User: The target is FMN reductase (NADPH) from Bacillales.

Target sequence: MTKTVIINGANARTSRVNAIQQYIVENVKEVSTIEVFDLPANDLISANFASEAIKATNTLVEQADVVVLLTPVYKGAYSGILKTYLDLIPQKGFENKQIIPIAVGGTAHHLLAIDYALKPVISALGATSISQGVFIVDKQIERSEQGFTIEEGIKERIHQQLIQDQVTV

Starting minibinder sequence: GETKNFDLKLLFLGKEVTAKIKAKKISEDEYRLSVSFDFAGYILRHTFSVPSSVYEYLASQSDKSGNITLSSEDILKLIQ

Modelled complex:
């Protein structure tokens, strides 16, 4: 059974990025979530490799076959808090895993944030299997009474990435 | 479907934790389980699907405290 972990680089639980997390959680067989904004902030800022909470979440990454990296686009790249967590992942921590980068930005001008900002860090962590990824513009995730509604075309693109990485059902 | 909540005591990284389980019935044969527990001040969350028989076993253990490994792989090994 394929084990998936989501590393969520949104800065708050109210971010529309969390709609993508919710969609993935409902559509894969087995998934753990790492919401970086809930990790101990002092441990992230100080780069505390001895943090018990961060060691526990790194165990989830170690055991995963698939890693989904979710991030808002900030300054043409991924979020700063995502980087503070990625800095604490052990050397070669993405070795032998499929990595799926997903970025949510305000304009299509930042569609290269995945290729030019995020994928280089993913490769530095030892990944050799990196999916094309999904770039999403904010208006493709709309707020509704029931929370957020994701554009169907975006759902299809995410689903195809998950199927290629052994998501069944 | 109906949602049910219960607690289980599990082993995670050699430590006993009290896990909160939210179970949603997907079909007559399947439940979706959301498991959460505090470890070192962070709430770990894990979600997976199980056959209804596995759900019924886990729910029956909620008052008895068992040493159950958290992963879905380990839970599936508990089906006999």
């Amino acid at each position: 059974m394929t084990k998936t972990v989501i590393i969520n680089g949104a800065n708050a639980r109210t971010s529309r990025v969390n709609a993508i997390q919710q969609y993935i959680v409902e559509n894969v067989k087995e998934v753990s979530t790492i919401e970086v904004f809930d990790l101990p902030a002092n441990d992230l800022i100080s780069a505390n490799f001895a943090s018990e909470a961060i060691k526990a979440t790194n165990t989830l990454v170690e055991q995963a076959d698939v890693v989904v990296l979710l991030t808002p686009v900030y300054k043409g790249a991924y979020s700063g808090i995502l980087k503070t967590y990625l800095d604490l992942i052990p050397q070669k921590g993405f070795e032998n895993k499929q990595i799926i980068p997903i970025a949510v930005g305000g304009t299509a001008h930042h569609l290269l944030a995945i290729d030019y900002a995020l994928k280089p860090v993913i490769s530095a962590l030892g990944a050799t299997s990196i999916s094309q990824g999904v770039f999403i513009v904010d208006k493709q995730i709309e707020r509704s009474e029931q929370g957020f509604t994701i554009e169907e075309g975006i759902k299809e693109r995410i689903h195809q990435q998950l199927i290629q990485d052994q998501v069944t059902v | 479907g109906e949602t049910k909540n219960f607690d289980l005591k599990l082993l995670f990284l050699g430590k006993e934790v009290t896990a909160k389980i939210k179970a949603k019935k997907i079909s007559e044969d399947e439940y979706r389980l959301s498991v959460s527990f505090d470890f070192a001040g962070y709430i770990l969350r894990h979600t997976f699907s199980v056959p209804s028989s596995v759900y019924e076993y886990l729910a029956s253990q909620s008052d008895k405290s068992g040493n159950i490994t958290l992963s879905s792989e380990d839970i599936l090994k508990l089906i006999q």

Reply: All structures and binding outcomes here are computed predictions, not measurements.

User: If K15E/R32K/L44Y were made in the binder, would binding suffer?

Reply: Yes, predicted binding would suffer. K15E removes a salt bridge to target E52. Binder R32 hydrogen-bonds to the target backbone at V25, V28 and K29, whereas lysine bonds only to that of E26. Y44 keeps leucine's contacts with target A56 and L60, adding T57 and a hydrogen bond to the A53 backbone. The losses seem to outweigh the gains, and the start remains the running best.

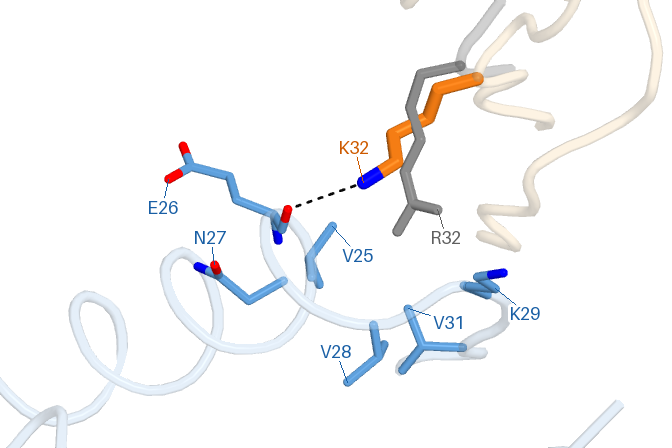
R32K beside target V25, E26, V28 and K29, with the old side chain gray, the new one orange and target residues blue. Dashes in these pictures mark polar contacts in a single prediction; only those that persist from model to model count as bonds in the text.

User: What happens to binding when the binder carries A40G?

Reply: It probably deteriorates sharply. Binder A40 sits in a loop against target helix residues E52 and A53, and with glycine the binder cannot be placed reliably. Losing the methyl group or loosening the loop may matter in this design.

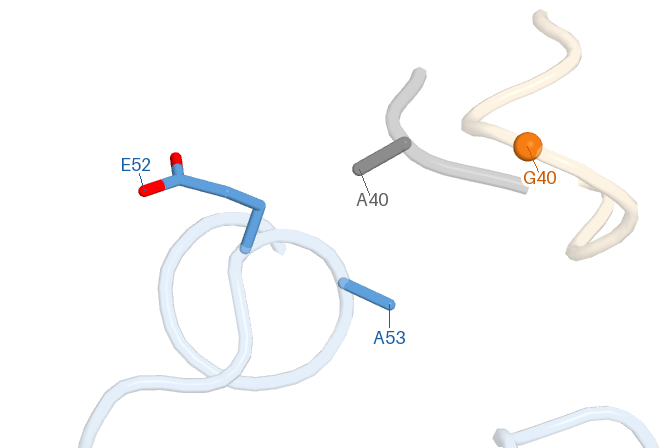
A40G beside target E52 and A53.

User: Does the F12L/R32Y/F39L variant retain less affinity than the running best?

Reply: Yes, it is predicted to retain far less. Both binder phenylalanines rest against target A56 from β-strands, and both shrink as the backbone-binding arginine is replaced. No trustworthy complex emerges, and the three effects cannot be separated here.

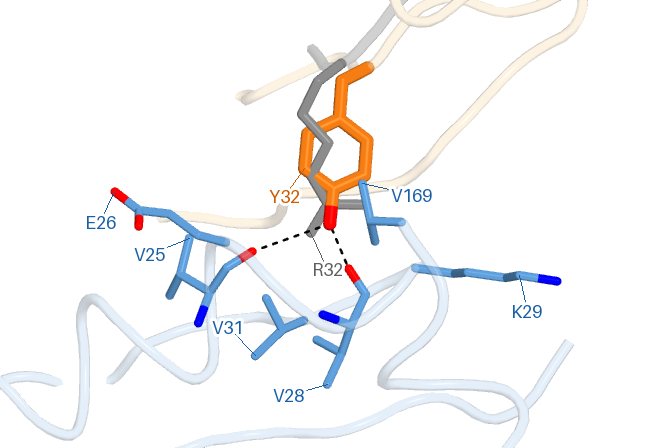
R32Y near target V25, V28 and K29.

User: Does T47A compromise binding relative to the running best?

Reply: No, predicted binding about matches it, and the mutation is not kept. On the binder's fourth strand, alanine loses threonine's contact with target V25 but retains the backbone hydrogen bond to V31, which binder H46 now also leans against. The backbone seems to matter more than the side chain here.

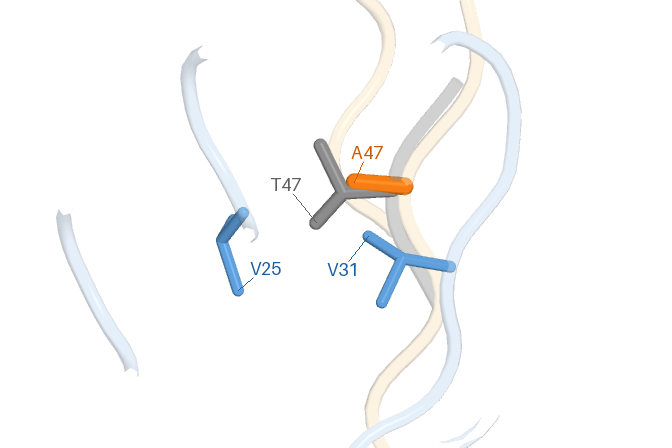
T47A with target V25 and V31.

User: How does F39Q/Y42T/T47V compare with the running best in affinity?

Reply: It falls far short in the prediction, with no dependable placement. Binder Y42 originally hydrogen-bonds to the backbone of target E35 and lies against D38, L39 and T57, a span threonine probably cannot cover. F39Q also makes a contact residue for target A56 polar, while T47V alters the one facing V25, so no single cause is isolated.

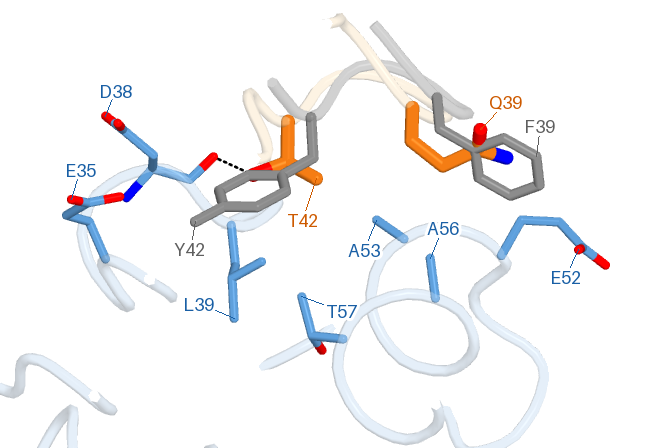
Y42T and F39Q amid target E35, D38, L39, A56 and T57.

User: Consider L13H/A40I/S71H. Does it raise, lower or preserve binding?

Reply: It lowers predicted binding greatly, leaving the binding mode uncertain. Binder loop residues L13 and A40 meet the target helix, at A56 and at E52 and A53 respectively, where a polar histidine or bulky isoleucine may fit poorly. Binder S71 has no stable target contact to lose.

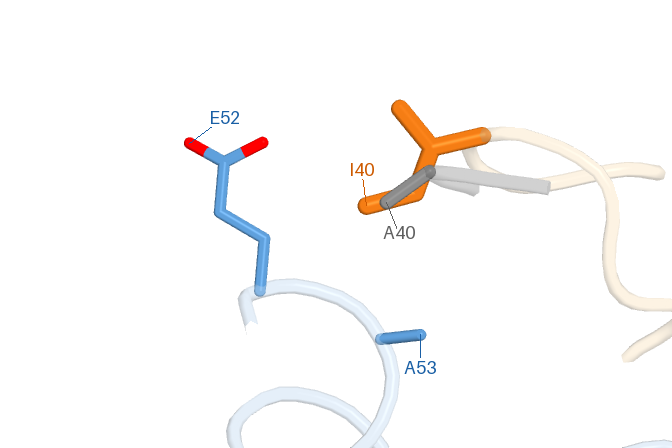
A40I next to target E52 and A53.

User: If K15H/R32K/F39V were made, would binding suffer?

Reply: Yes, it is expected to suffer badly. The original side chains provide the salt bridge to target E52, backbone hydrogen bonds around V28 and contact with A56. Shorter replacements may not reach, though the modelled complex is too uncertain to show this.

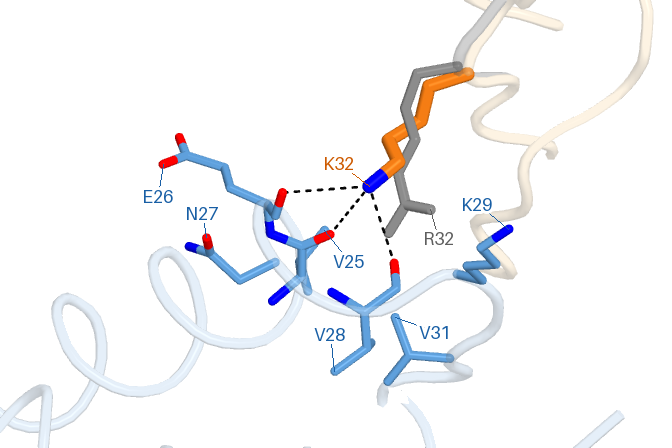
R32K alongside target V25, V28 and K29.

User: What happens to binding with R32V/Y42R/L44I?

Reply: It probably deteriorates severely, and no convincing arrangement appears. Valine's side chain cannot make arginine's hydrogen bonds, and Y42R removes the ring lying against target L39 and T57. The share due to L44I, which reshapes the residue facing target A56 and L60, is unknown.

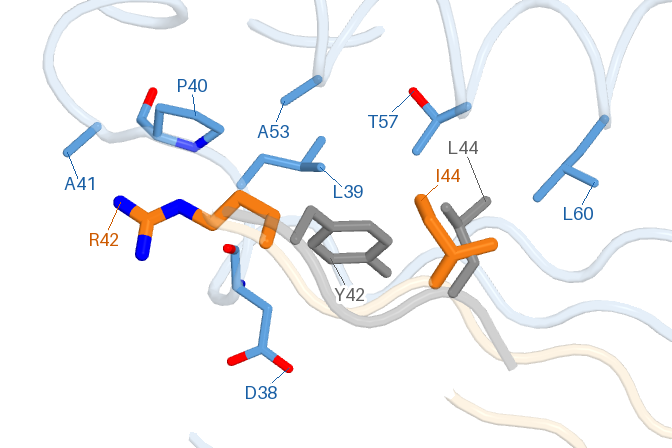
Y42R and L44I among target D38, L39, T57 and L60.

User: Does F39L/H46R/E73Y retain less affinity than the running best?

Reply: Yes, much less by prediction, and the new contacts are unresolved. Binder H46, on the fourth strand, hydrogen-bonds to target E30, S32 and the V31 backbone. Arginine may not fit there, or leucine may cover target A56 less well than F39 does. Binder E73, in a helix, has no steady target contact beforehand.

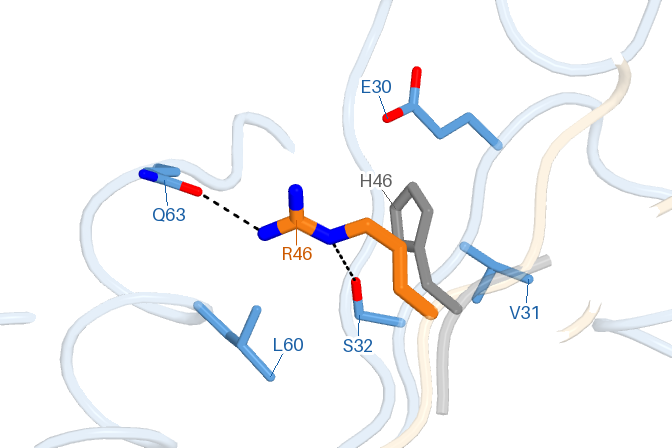
H46R near target E30, V31 and S32.

User: Does R32Y alone compromise binding?

Reply: Yes, predicted binding drops steeply, and the binder has no reliable position. Arginine's guanidinium group can donate hydrogen bonds to several backbone carbonyls at once, which tyrosine cannot. This suggests that R32, reaching from the binder's third strand to target V25, V28 and K29, is an anchor.

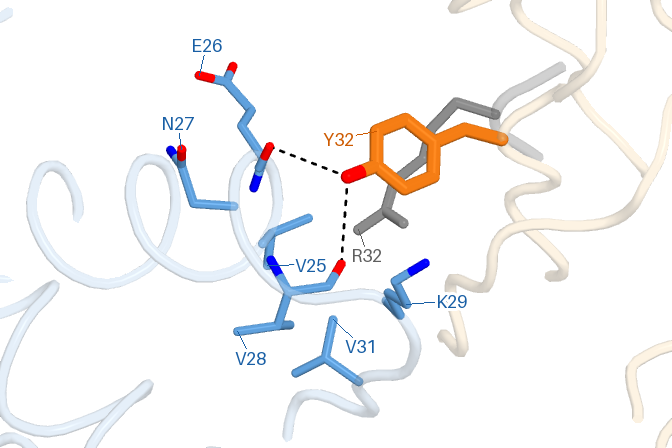
R32Y beside target V25, V28 and K29.

User: How does the affinity of H46F compare with the running best?

Reply: It matches closely in the prediction, and is not carried forward. Phenylalanine gives up histidine's hydrogen bonds and settles against target S32 and L60, while binder L44 loses its contact with L60. Nonpolar packing may offset those losses.

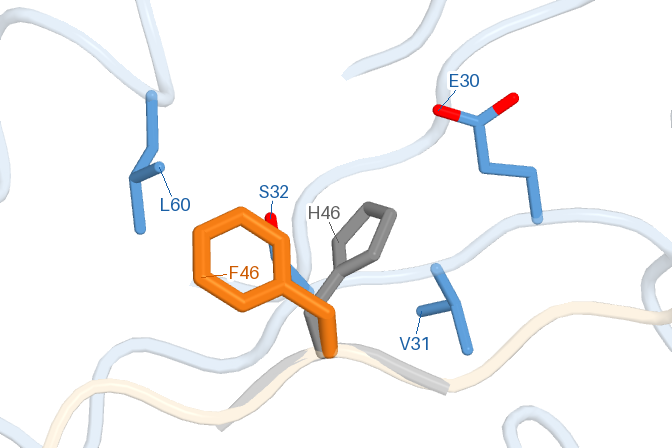
H46F with target E30, V31, S32 and L60.

User: Consider L44I/T47A/Q80N. Does it raise, lower or preserve binding?

Reply: It raises predicted binding and becomes the running best. I44 keeps target L60 but loses A56. A47 loses target V25 and keeps its backbone bond to V31, against which binder H46 now also rests. Binder position 80 has no steady contact either way. These contacts do not explain the gain. T47A alone is neutral, so the other mutations or the combination presumably matter.

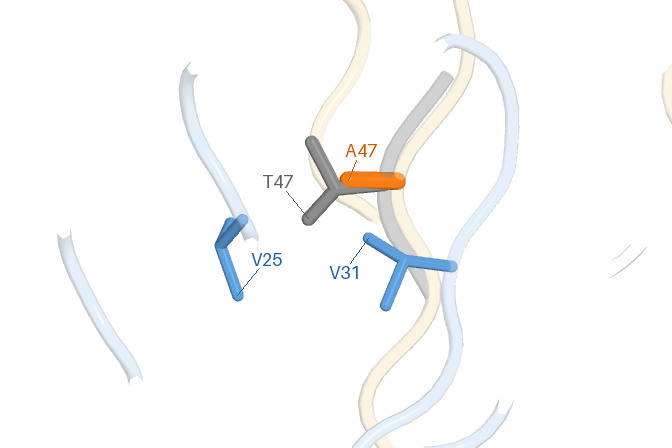
T47A beside target V25 and V31.

User: If F48V were added, would binding suffer?

Reply: No, predicted binding would improve, making this the running best. On the fourth strand, valine keeps phenylalanine's contact with target E30 and adds M1, while binder L13 gains target T59. A compact, β-branched residue may suit the strand and let the binder sit closer.

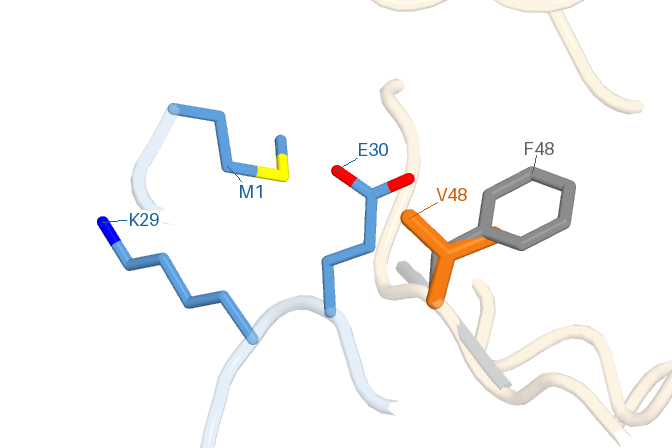
F48V near target M1, K29 and E30.

User: What happens to binding when that design carries L13F/R32F/V48A?

Reply: It probably deteriorates greatly, so the variant is dropped. F13 adds target K55 to A56 and T59, but F32 only grazes the residues that arginine hydrogen-bonds to, and A48 loses target M1. Losing the arginine is a plausible cause, given R32Y, though it is not isolated here.

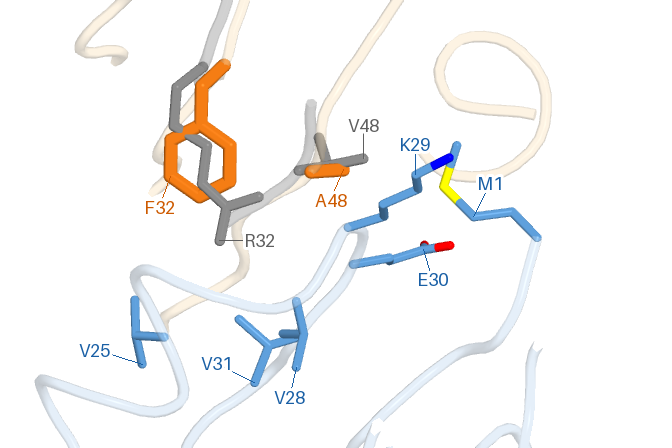
R32F and V48A with target M1, V25, V28, K29 and E30.

User: Does A40G, made on the current running best, retain less affinity?

Reply: No, predicted affinity stays about the same, and alanine is kept. Glycine only brushes target P40, E52 and A53, but binder K15 regains its salt bridge to E52. The same mutation is very costly in the starting design, so the improved interface may depend less on this loop.

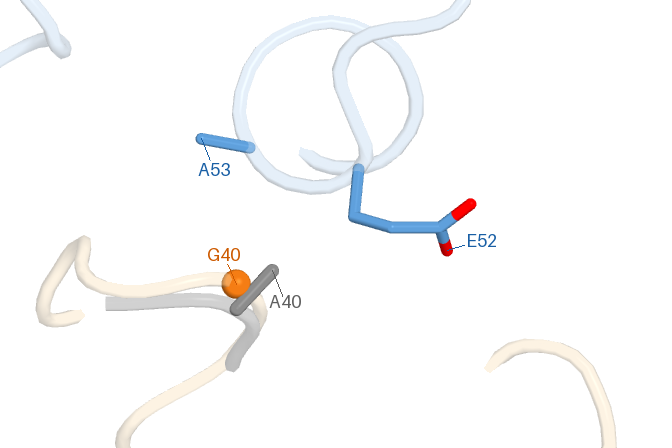
A40G near target E52 and A53.

User: Which design is best overall, and what does this target want?

Reply: The best carries L44I/T47A/F48V/Q80N and is predicted to bind far better than the start.

Final sequence: GETKNFDLKLLFLGKEVTAKIKAKKISEDEYRLSVSFDFAGYIIRHAVSVPSSVYEYLASQSDKSGNITLSSEDILKLIN

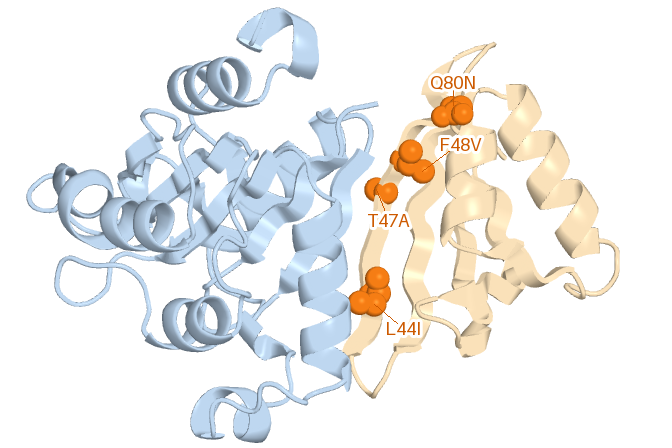
The final complex, with the target pale blue, the binder pale orange and side chains that differ from the start as orange spheres.

The predictions favor a binder strand whose backbone, at positions 45, 47 and 49, pairs with target T33, V31 and K29. Alanine suffices at 47, valine beats phenylalanine at 48, and either histidine or phenylalanine serves at 46. They also favor arginine at binder 32 for the target backbone at V25, V28 and K29: every variant replacing it fares worse.

Along the target helix, the best design sets hydrophobic F12, L13 and F39 against target A56, I44 against L60, and aromatic Y42 against T57 and nearby L39, although these binder positions are changed only in combinations. The predictions argue against replacing R32 and, less certainly, against shrinking F39 or removing the Y42 ring. Alanine is the safer choice at binder 40, where glycine is tolerated only in the improved design.